# Nanobody edits against a bacterial HMA domain-containing protein

Target, a bacterial HMA domain-containing protein: MKTTVKIEGMSCDGCRRGAEGALKRVPGVVSVEVSLEKGEARVEYDEKKAALSDLKAAVAAAGFRAA

Starting nanobody, numbered sequentially along the chain: QVQLVESGGGLVQAGGSLRLSCAASGNISSNYFMGWYRQTPGSQRELVATILMSRDSSAGNTNYVDSVKGRFTISGDNAKNTVYLQMSSLKPEDTAVYYCNLAAFNRRLAEWEDYWGQGTQVTVSS

Here is the predicted structure of the unmutated complex.
Amino acid sequence: MKTTVKIEGMSCDGCRRGAEGALKRVPGVVSVEVSLEKGEARVEYDEKKAALSDLKAAVAAAGFRAA
Amino acid sequence: QVQLVESGGGLVQAGGSLRLSCAASGNISSNYFMGWYRQTPGSQRELVATILMSRDSSAGNTNYVDSVKGRFTISGDNAKNTVYLQMSSLKPEDTAVYYCNLAAFNRRLAEWEDYWGQGTQVTVSS
Repeated sequence: MKTTVKIEGMSCDGCRRGAEGALKRVPGVVSVEVSLEKGEARVEYDEKKAALSDLKAAVAAAGFRAA
Repeated sequence: QVQLVESGGGLVQAGGSLRLSCAASGNISSNYFMGWYRQTPGSQRELVATILMSRDSSAGNTNYVDSVKGRFTISGDNAKNTVYLQMSSLKPEDTAVYYCNLAAFNRRLAEWEDYWGQGTQVTVSS
């Protein structure tokens, strides 16, 4: 399954890497592409292993706000 | 540096229970994930459960792999930087080496830092 997660507070490439690393830690995530300019992450994941709420919680652990 | 020490593994019959503990020490940031992974020979290390550890957190944000949902519970003691995994209704398929993980985002370096324990064997006999 593919989804887009909006991420607030992401202002630099280090922030982008932080969000990317957090999302990749979620079980079932296949791929992650974080856009600093759009303030979002495009995530491909196995919906049998992960939910959208897991992705949002991961973003919060990196210090950002997920929509 | 962060050091992780796991304990609580062992041999148990199917249907039984075990409780794993992992204590973290060293220079630990204010916000971090702790969790448990497991690995069988010839396979990649797989996530079992994670918990958000924070000084300000009242309830940890927890995630579980589907195969353990309802059987395993992860919990944390923030004062001791210790995470626990309560394993119930164990199955032979749960047999693996269980590794404790601590992951923290280093804001200065803009990098995630991962720390791993030495592993503890869990063996579930039928």

All structures and binding effects described here, however plausible, were computed rather than measured.

## Round 1: D56Q

D56Q, in the binder's CDR2, left predicted affinity essentially unchanged. D56 had made no persistent contact with the target, and the variant could not be placed reliably. The starting design remained the template, the best design so far.

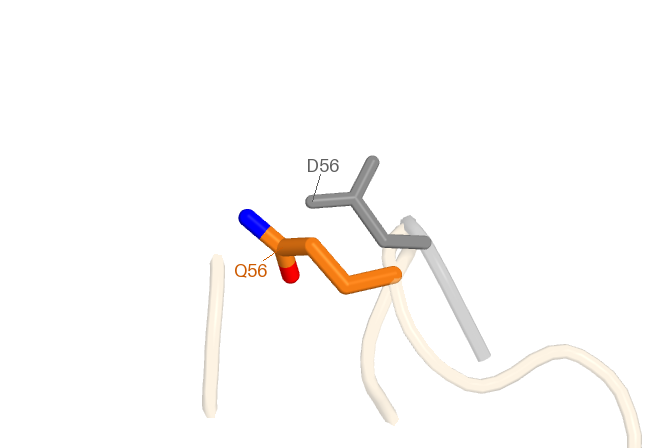
D56Q overlaid on the earlier pose, with the old side chain gray and the new one orange; target residues, blue in close-ups, are too distant to appear. Dashes in these pictures mark polar contacts in a single prediction; some don't hold up in repeat predictions, and the text doesn't count them.

## Round 2: F33L, F105Q, D114E

With F33L in CDR1 and F105Q and D114E in CDR3, predicted binding was weaker. In the template, F33 lay against target A61, F105 covered target G18, and D114 formed a salt bridge with target R25. The edits removed aromatic surface and lengthened the acidic side chain, but the variant's uncertain pose left the cause unresolved. None was kept.

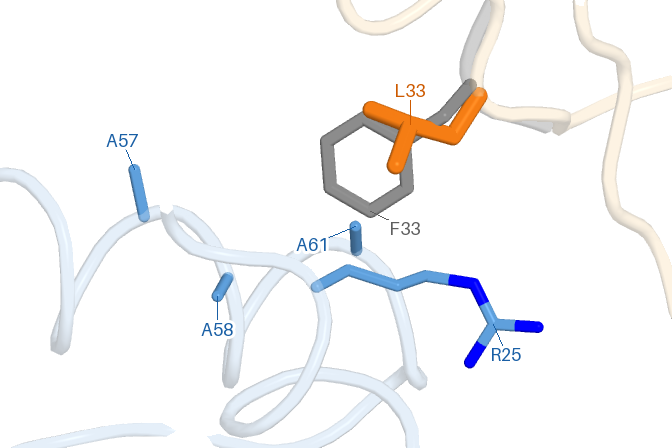
F33L overlaid on the earlier pose, with target R25, A57, A58 and A61.

## Round 3: F33M, S57Y, A110F

F33M, S57Y and A110F together gave a much higher predicted affinity. In CDR3, A110 had met only target G14, whereas F110 also reached C12. Glycine leaves a helix surface exposed, which may suit a broad ring. M33 retained the contact with target A61, and Y57, like the serine before it, had no lasting partner.

Binder N61 and N63 gained hydrogen bonds to target S53 and D54, respectively, and binder W112 traded packing at target G18 for A61. No edit could be credited alone, and all three entered the template.

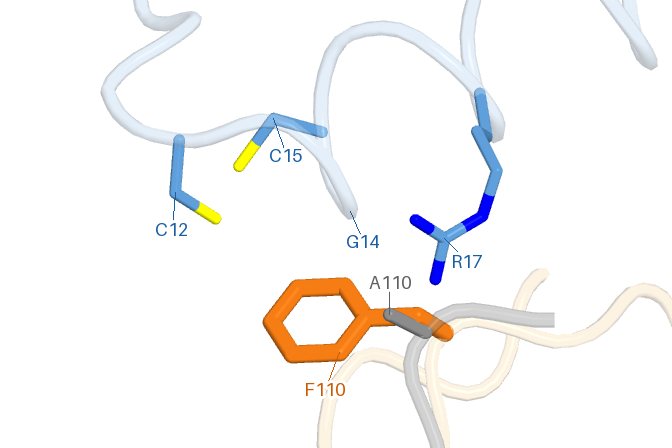
A110F with target C12, G14, C15 and R17.

## Round 4: Y32W, F110Q, W112L

The variant carrying Y32W, F110Q and W112L was far inferior by the score. Y32 in CDR1 had only grazed target A61, but F110 had covered target C12 and G14. W112 had donated a hydrogen bond to the target's G18 backbone while lying across G21, A22, R25, A61 and A62. Leucine has neither that donor nor that breadth. Losing both CDR3 rings was a plausible cause, although no dependable pose emerged. The template stood.

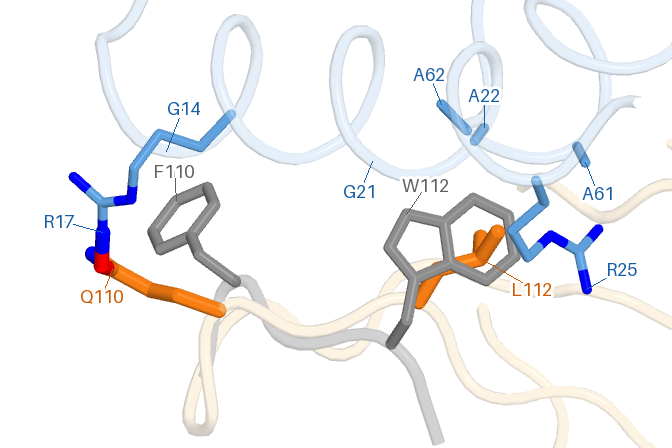
W112L and F110Q with target G14, R17, G21, A22, R25, A61 and A62.

## Round 5: L52F, M53R, L109T

L52F, M53R and L109T made predicted binding stronger. In CDR2, L52 had contacted target A57, A60 and A61; F52 instead spanned V26, A57 and A58, a nonpolar patch suited to a phenyl ring. R53 only brushed target A61, where methionine had been unengaged, and position 109 stayed clear of the target.

Binder M33 extended to target A22 and R25, and binder N31 reached G63. Binder N61 lost its bond to target S53, and the packing of N63 against target D54 and of W112 against target A61 lapsed. The contacts pointed to F52 without isolating it. All three edits were carried forward.

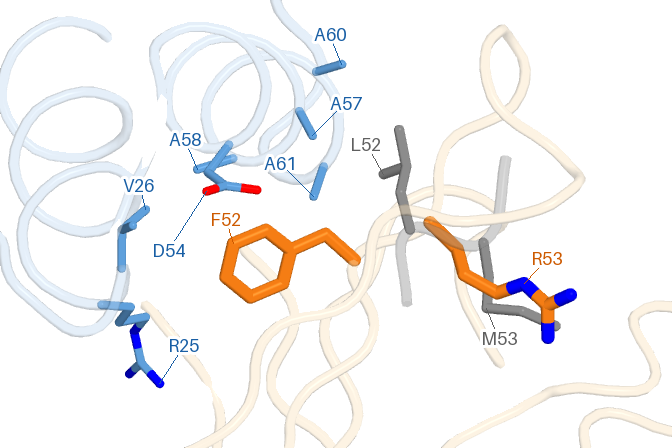
L52F and M53R with target R25, V26, D54, A57, A58, A60 and A61.

## Round 6: F105L

F105L alone lowered predicted affinity. Leucine contacted the same target residues as phenylalanine, G18, A62 and F64, and binder R107 even gained a hydrogen bond to the target's A62 backbone. The contacts therefore did not explain the decline, though a flat ring may cover this shallow surface better than a branched chain. F105 was retained.

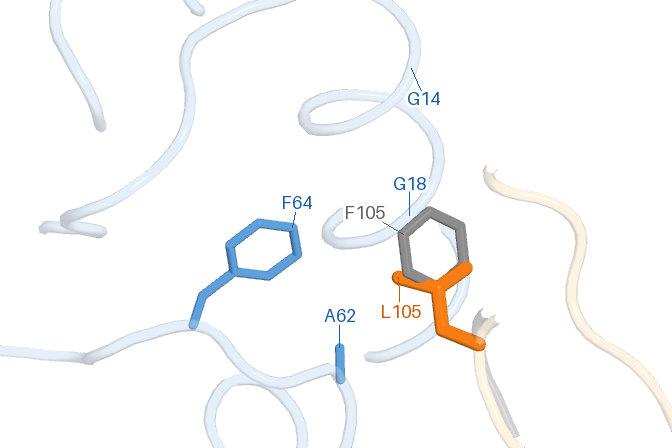
F105L with target G14, G18, A62 and F64.

## Round 7: D56Q

On the current template, D56Q was superior by the score. D56 had made only a glancing contact with target R65. The longer, neutral glutamine rested against target A60 and hydrogen-bonded to the A66 backbone, probably helped by an amide that, unlike a carboxylate, can donate a hydrogen bond. Binder Y57 also gained contact with target K56.

The same edit had made no evident difference in round 1, so its value appeared to depend on the intervening changes. Q56 joined the template.

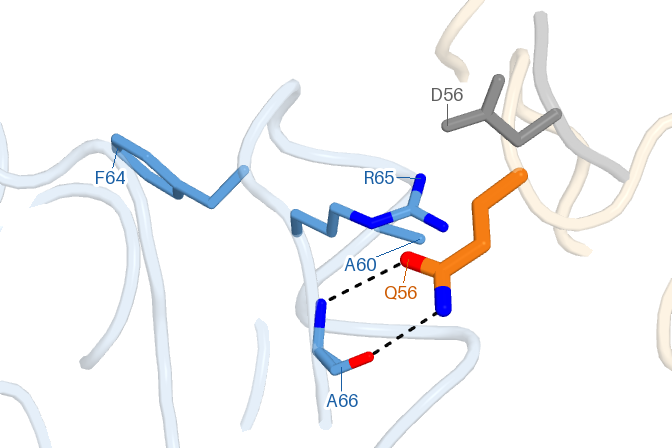
D56Q with target A60, F64, R65 and A66.

## Round 8: N31I, Y57S, T109S

Predicted binding with N31I, Y57S and T109S was much weaker. N31 had sat against target A61 and G63, and Y57 now lay along target K56, A57 and A60, while T109 had no stable contact. Serine could hardly cover the same stretch of helix as tyrosine, but the complex was too uncertain to separate this loss from that of N31. The edits were dropped.

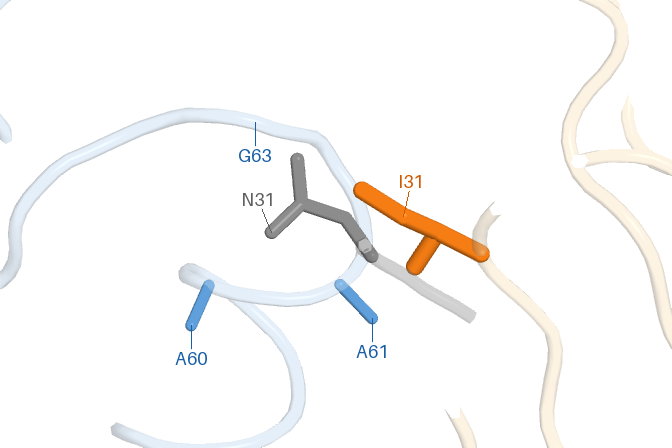
N31I with target A60, A61 and G63.

## Round 9: N31G, F52G, Y57F

Combining N31G, F52G and Y57F sharply lowered predicted affinity. The glycines removed the side chains at N31, beside target A61 and G63, and at F52, over target V26, A57 and A58. Lost packing and more flexible loops seemed likelier causes than removal of the Y57 hydroxyl, though the variant had no trustworthy pose. The template was unchanged.

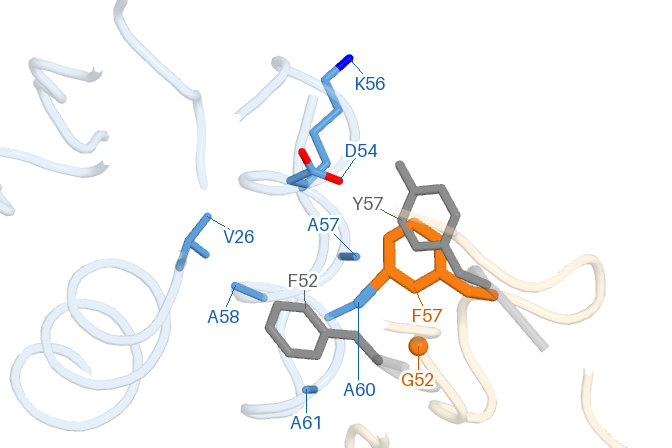
F52G and Y57F with target V26, D54, K56, A57, A58, A60 and A61.

## Round 10: Y32L, Y57A, F105L

Y32L, Y57A and F105L produced a design far inferior by the score, which was set aside. A57 in the binder lost the tyrosine's hold on target K56, A57 and A60, and neighbouring S54 and Q56 no longer packed against target A60. L105 only skimmed target G18 and A62, while position 32 remained marginal. Binder N31 also left target G63, although W112 regained target A61. F105L had already been unfavorable alone, and the loosened CDR2 probably added to the cost.

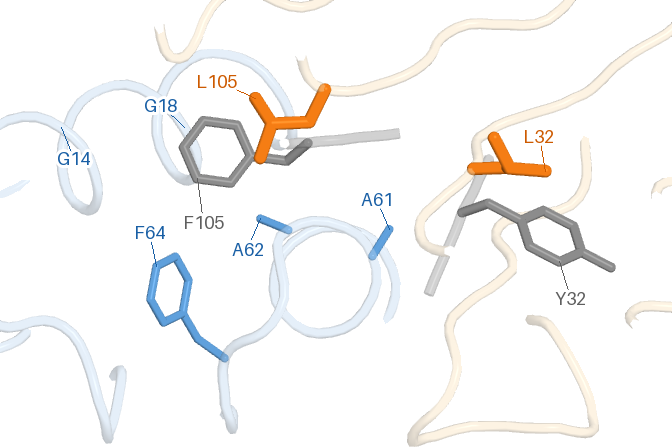
F105L and Y32L with target G14, G18, A61, A62 and F64.

## Round 11: F52W, S54N, Q56S

After F52W, S54N and Q56S, predicted binding was far weaker. W52 contacted target A22, A58 and A61, abandoning V26 and A57. Binder M33 lost target A22 and A58, suggesting that the bulkier ring had displaced it. N54 made only faint contact where serine had fitted against target A60, and S56 lost both the glutamine's A60 packing and its bond to the A66 backbone. Crowding and shortened reach could each have contributed. None of the edits was adopted.

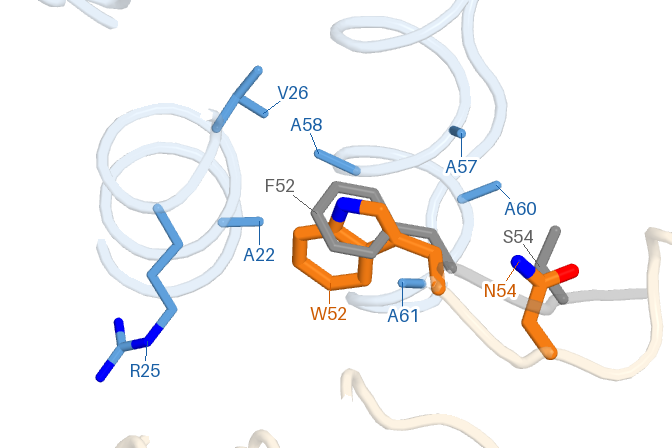
F52W and S54N with target A22, R25, V26, A57, A58, A60 and A61.

## Round 12: F52Y, Y57F, F110Y

F52Y, Y57F and F110Y left predicted affinity about level. Y52 kept target A57 and A58 and exchanged V26 for A61. F57 preserved the tyrosine's contacts, and Y110 added target C15 to C12 and G14. Binder Y32 gained a backbone hydrogen bond with target A61, and Q56 settled against target R65 and A66. The additions brought no net gain, so the template stayed. Barring offsetting effects, the ring seemed to matter more than the hydroxyl at these positions.

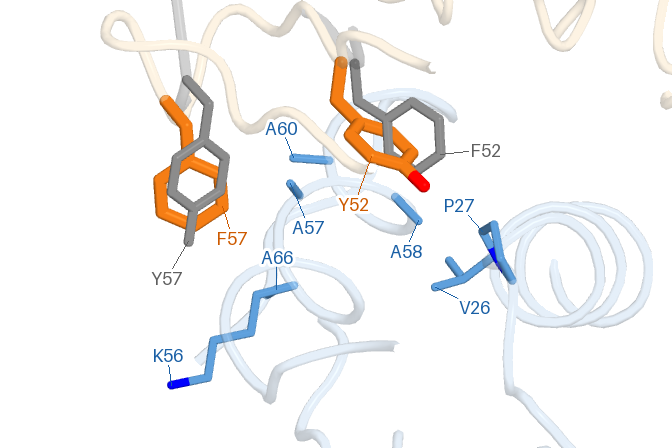
F52Y and Y57F with target V26, P27, K56, A57, A58, A60 and A66.

## Round 13: M33Q, S54P, F110G

For M33Q, S54P and F110G, predicted affinity was much lower. M33 had bridged the target's helices through A22, R25, A58 and A61, a largely nonpolar site that may accommodate an amide poorly. Proline constrained the backbone where S54 had met target A60, and glycine removed the ring over target C12 and G14. With no reliable model of the complex, these effects could not be separated. The variant was discarded.

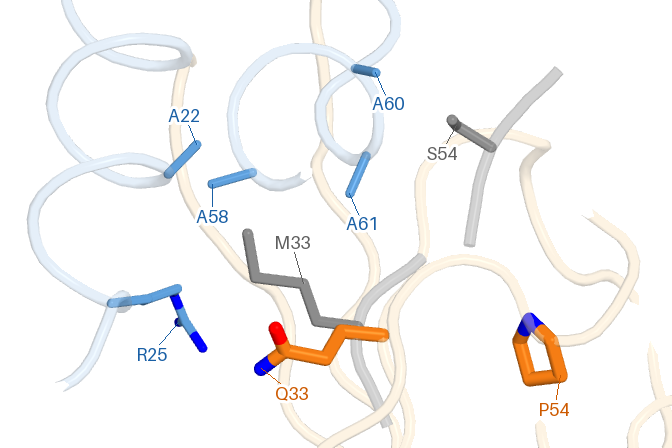
M33Q and S54P overlaid on the earlier pose, with target A22, R25, A58, A60 and A61.

## Round 14: Y32F, Y57P, D114S

The Y32F, Y57P and D114S variant proved far inferior by the score. F32 stayed at the edge of target A61, as tyrosine had. P57 no longer reached target K56, A57 or A60, and short, uncharged S114 forfeited the salt bridge to target R25. The hydrogen bonds from binder Q56 and N63 to the target's A66 and K49 backbones also disappeared. Losses in both CDR2 and CDR3 probably contributed, and the template was kept.

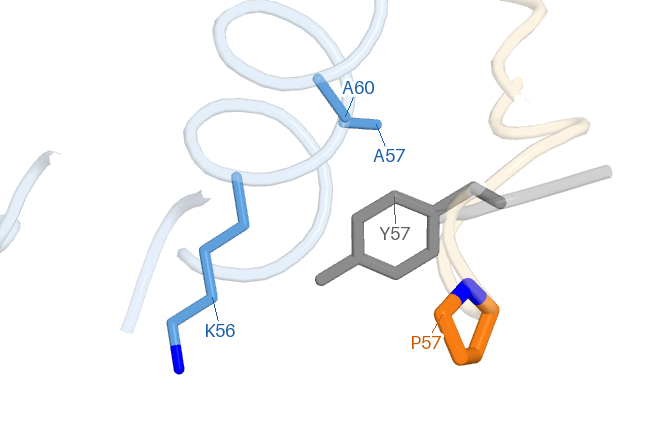
Y57P with target K56, A57 and A60.

## Round 15: Q56K, A103Y, R107N

Q56K, A103Y and R107N greatly weakened predicted binding. Lysine replaced the amide bonded to the target's A66 backbone and may have brought a like charge near target R65. Tyrosine added bulk where A103 had just reached target R25. Asparagine shortened R107, which had bonded to the target's G63 backbone and leaned on F64. The pose was unresolved, leaving each explanation tentative. No edit was retained.

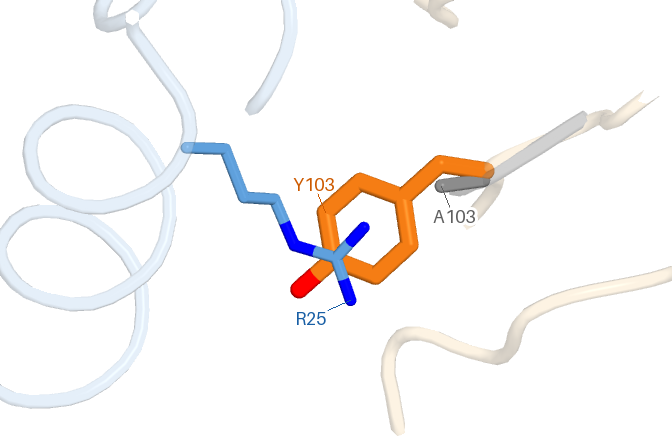
A103Y overlaid on the earlier pose, with target R25.

## Round 16: S54L, Y57G, R107I

With S54L, Y57G and R107I, predicted affinity fell far below the template's. Leucine enlarged a small residue next to target A60, glycine removed the ring along target K56, A57 and A60, and isoleucine could not supply arginine's side-chain hydrogen bonding near target G63. Any of these could have mattered, as the binder's placement was uncertain. The edits were rejected.

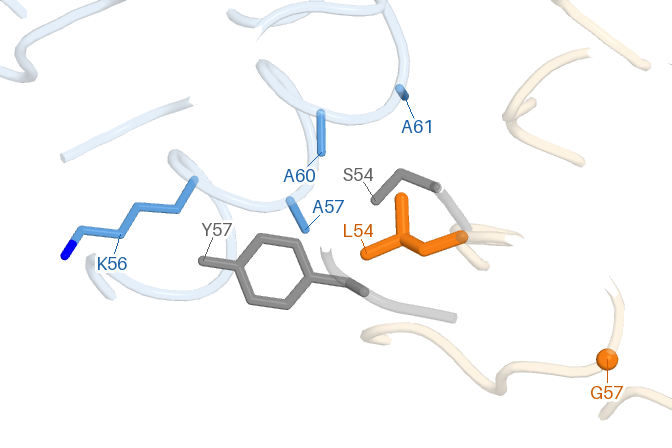
S54L and Y57G with target K56, A57, A60 and A61.

## Round 17: Y57Q, R107S, F110Y

Y57Q, R107S and F110Y were together much inferior by the score. Of the tyrosine's contacts, Q57 kept only a trace at target A57, and S107 lost target G63 and F64. Binder Q56 no longer bonded to the target's A66 backbone, despite new hydrogen bonds from binder Y32 and N61 to target A61 and D54, respectively. Y110 again added target C15 and had been tolerated in round 12, making positions 57 and 107 the likelier causes. The template remained.

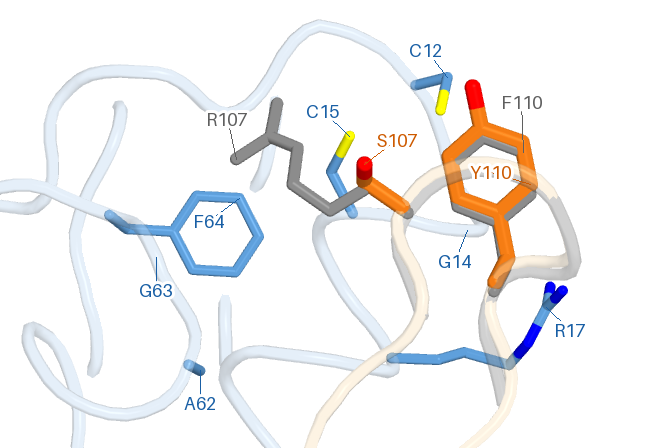
F110Y and R107S with target C12, G14, C15, R17, A62, G63 and F64.

## Round 18: W112R

W112R by itself made predicted binding much weaker, and it was not kept. The tryptophan had bonded to the target's G18 backbone and covered G21, A22, R25 and A62. Arginine can also donate hydrogen bonds, but it would replace a rigid ring with a flexible, positively charged chain beside target R25. This explanation remained an inference because the variant could not be positioned with confidence.

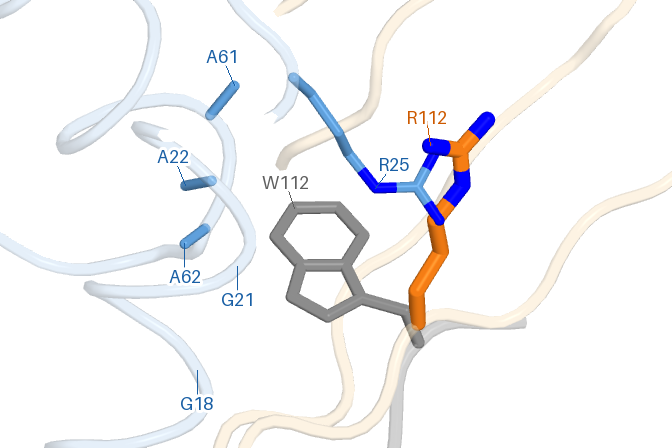
W112R overlaid on the earlier pose, with target G18, G21, A22, R25, A61 and A62.

## Final design: F33M, L52F, M53R, D56Q, S57Y, L109T, A110F

The best design overall was the template from round 7. Its interface was modelled with confidence, and its predicted affinity was much higher than that of the starting nanobody.

Final sequence: QVQLVESGGGLVQAGGSLRLSCAASGNISSNYMMGWYRQTPGSQRELVATIFRSRQYSAGNTNYVDSVKGRFTISGDNAKNTVYLQMSSLKPEDTAVYYCNLAAFNRRTFEWEDYWGQGTQVTVSS

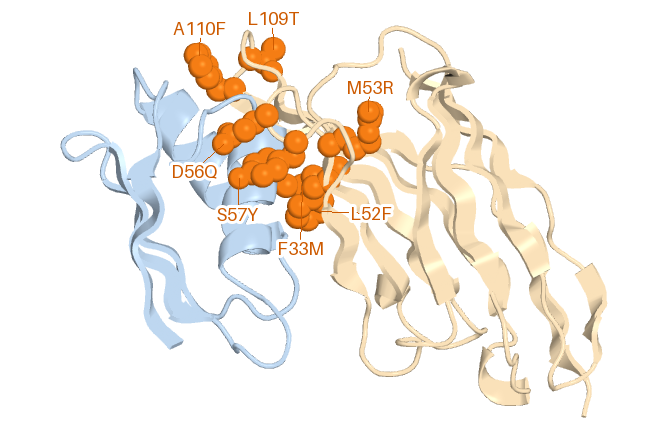
The final complex, with the target pale blue, the binder pale orange and side chains that differ from the start as orange spheres.

## What the predictions favor against this target

The predictions favored broad nonpolar side chains over the target's glycine- and alanine-rich helices. Single edits supported tryptophan over arginine at binder position 112, across target G21, A22 and R25, and phenylalanine over leucine at 105, against target G18 and A62. Combined edits suggested phenylalanine or tyrosine at binder positions 52, 57 and 110, facing target A58, K56 and G14, respectively, with methionine at 33 between the helices.

Polar contacts bordered this core. Binder Q56 bonded to the target's A66 backbone and raised predicted affinity once the surrounding edits were in place. The models also supported keeping binder R107 at the target's G63 backbone, D114 opposite target R25, N31 beside target G63 and a small S54 at target A60, although none was tested alone. In the framework, unedited L47, N61 and N63 engaged target P27, A57, and K49 and D54, respectively.

The changes to avoid, by these predictions, were removal of the interface rings and positive charge at binder position 112. Extra bulk at 54 or 103 and tryptophan at 52 appeared only in poorly performing combinations, and so warranted caution.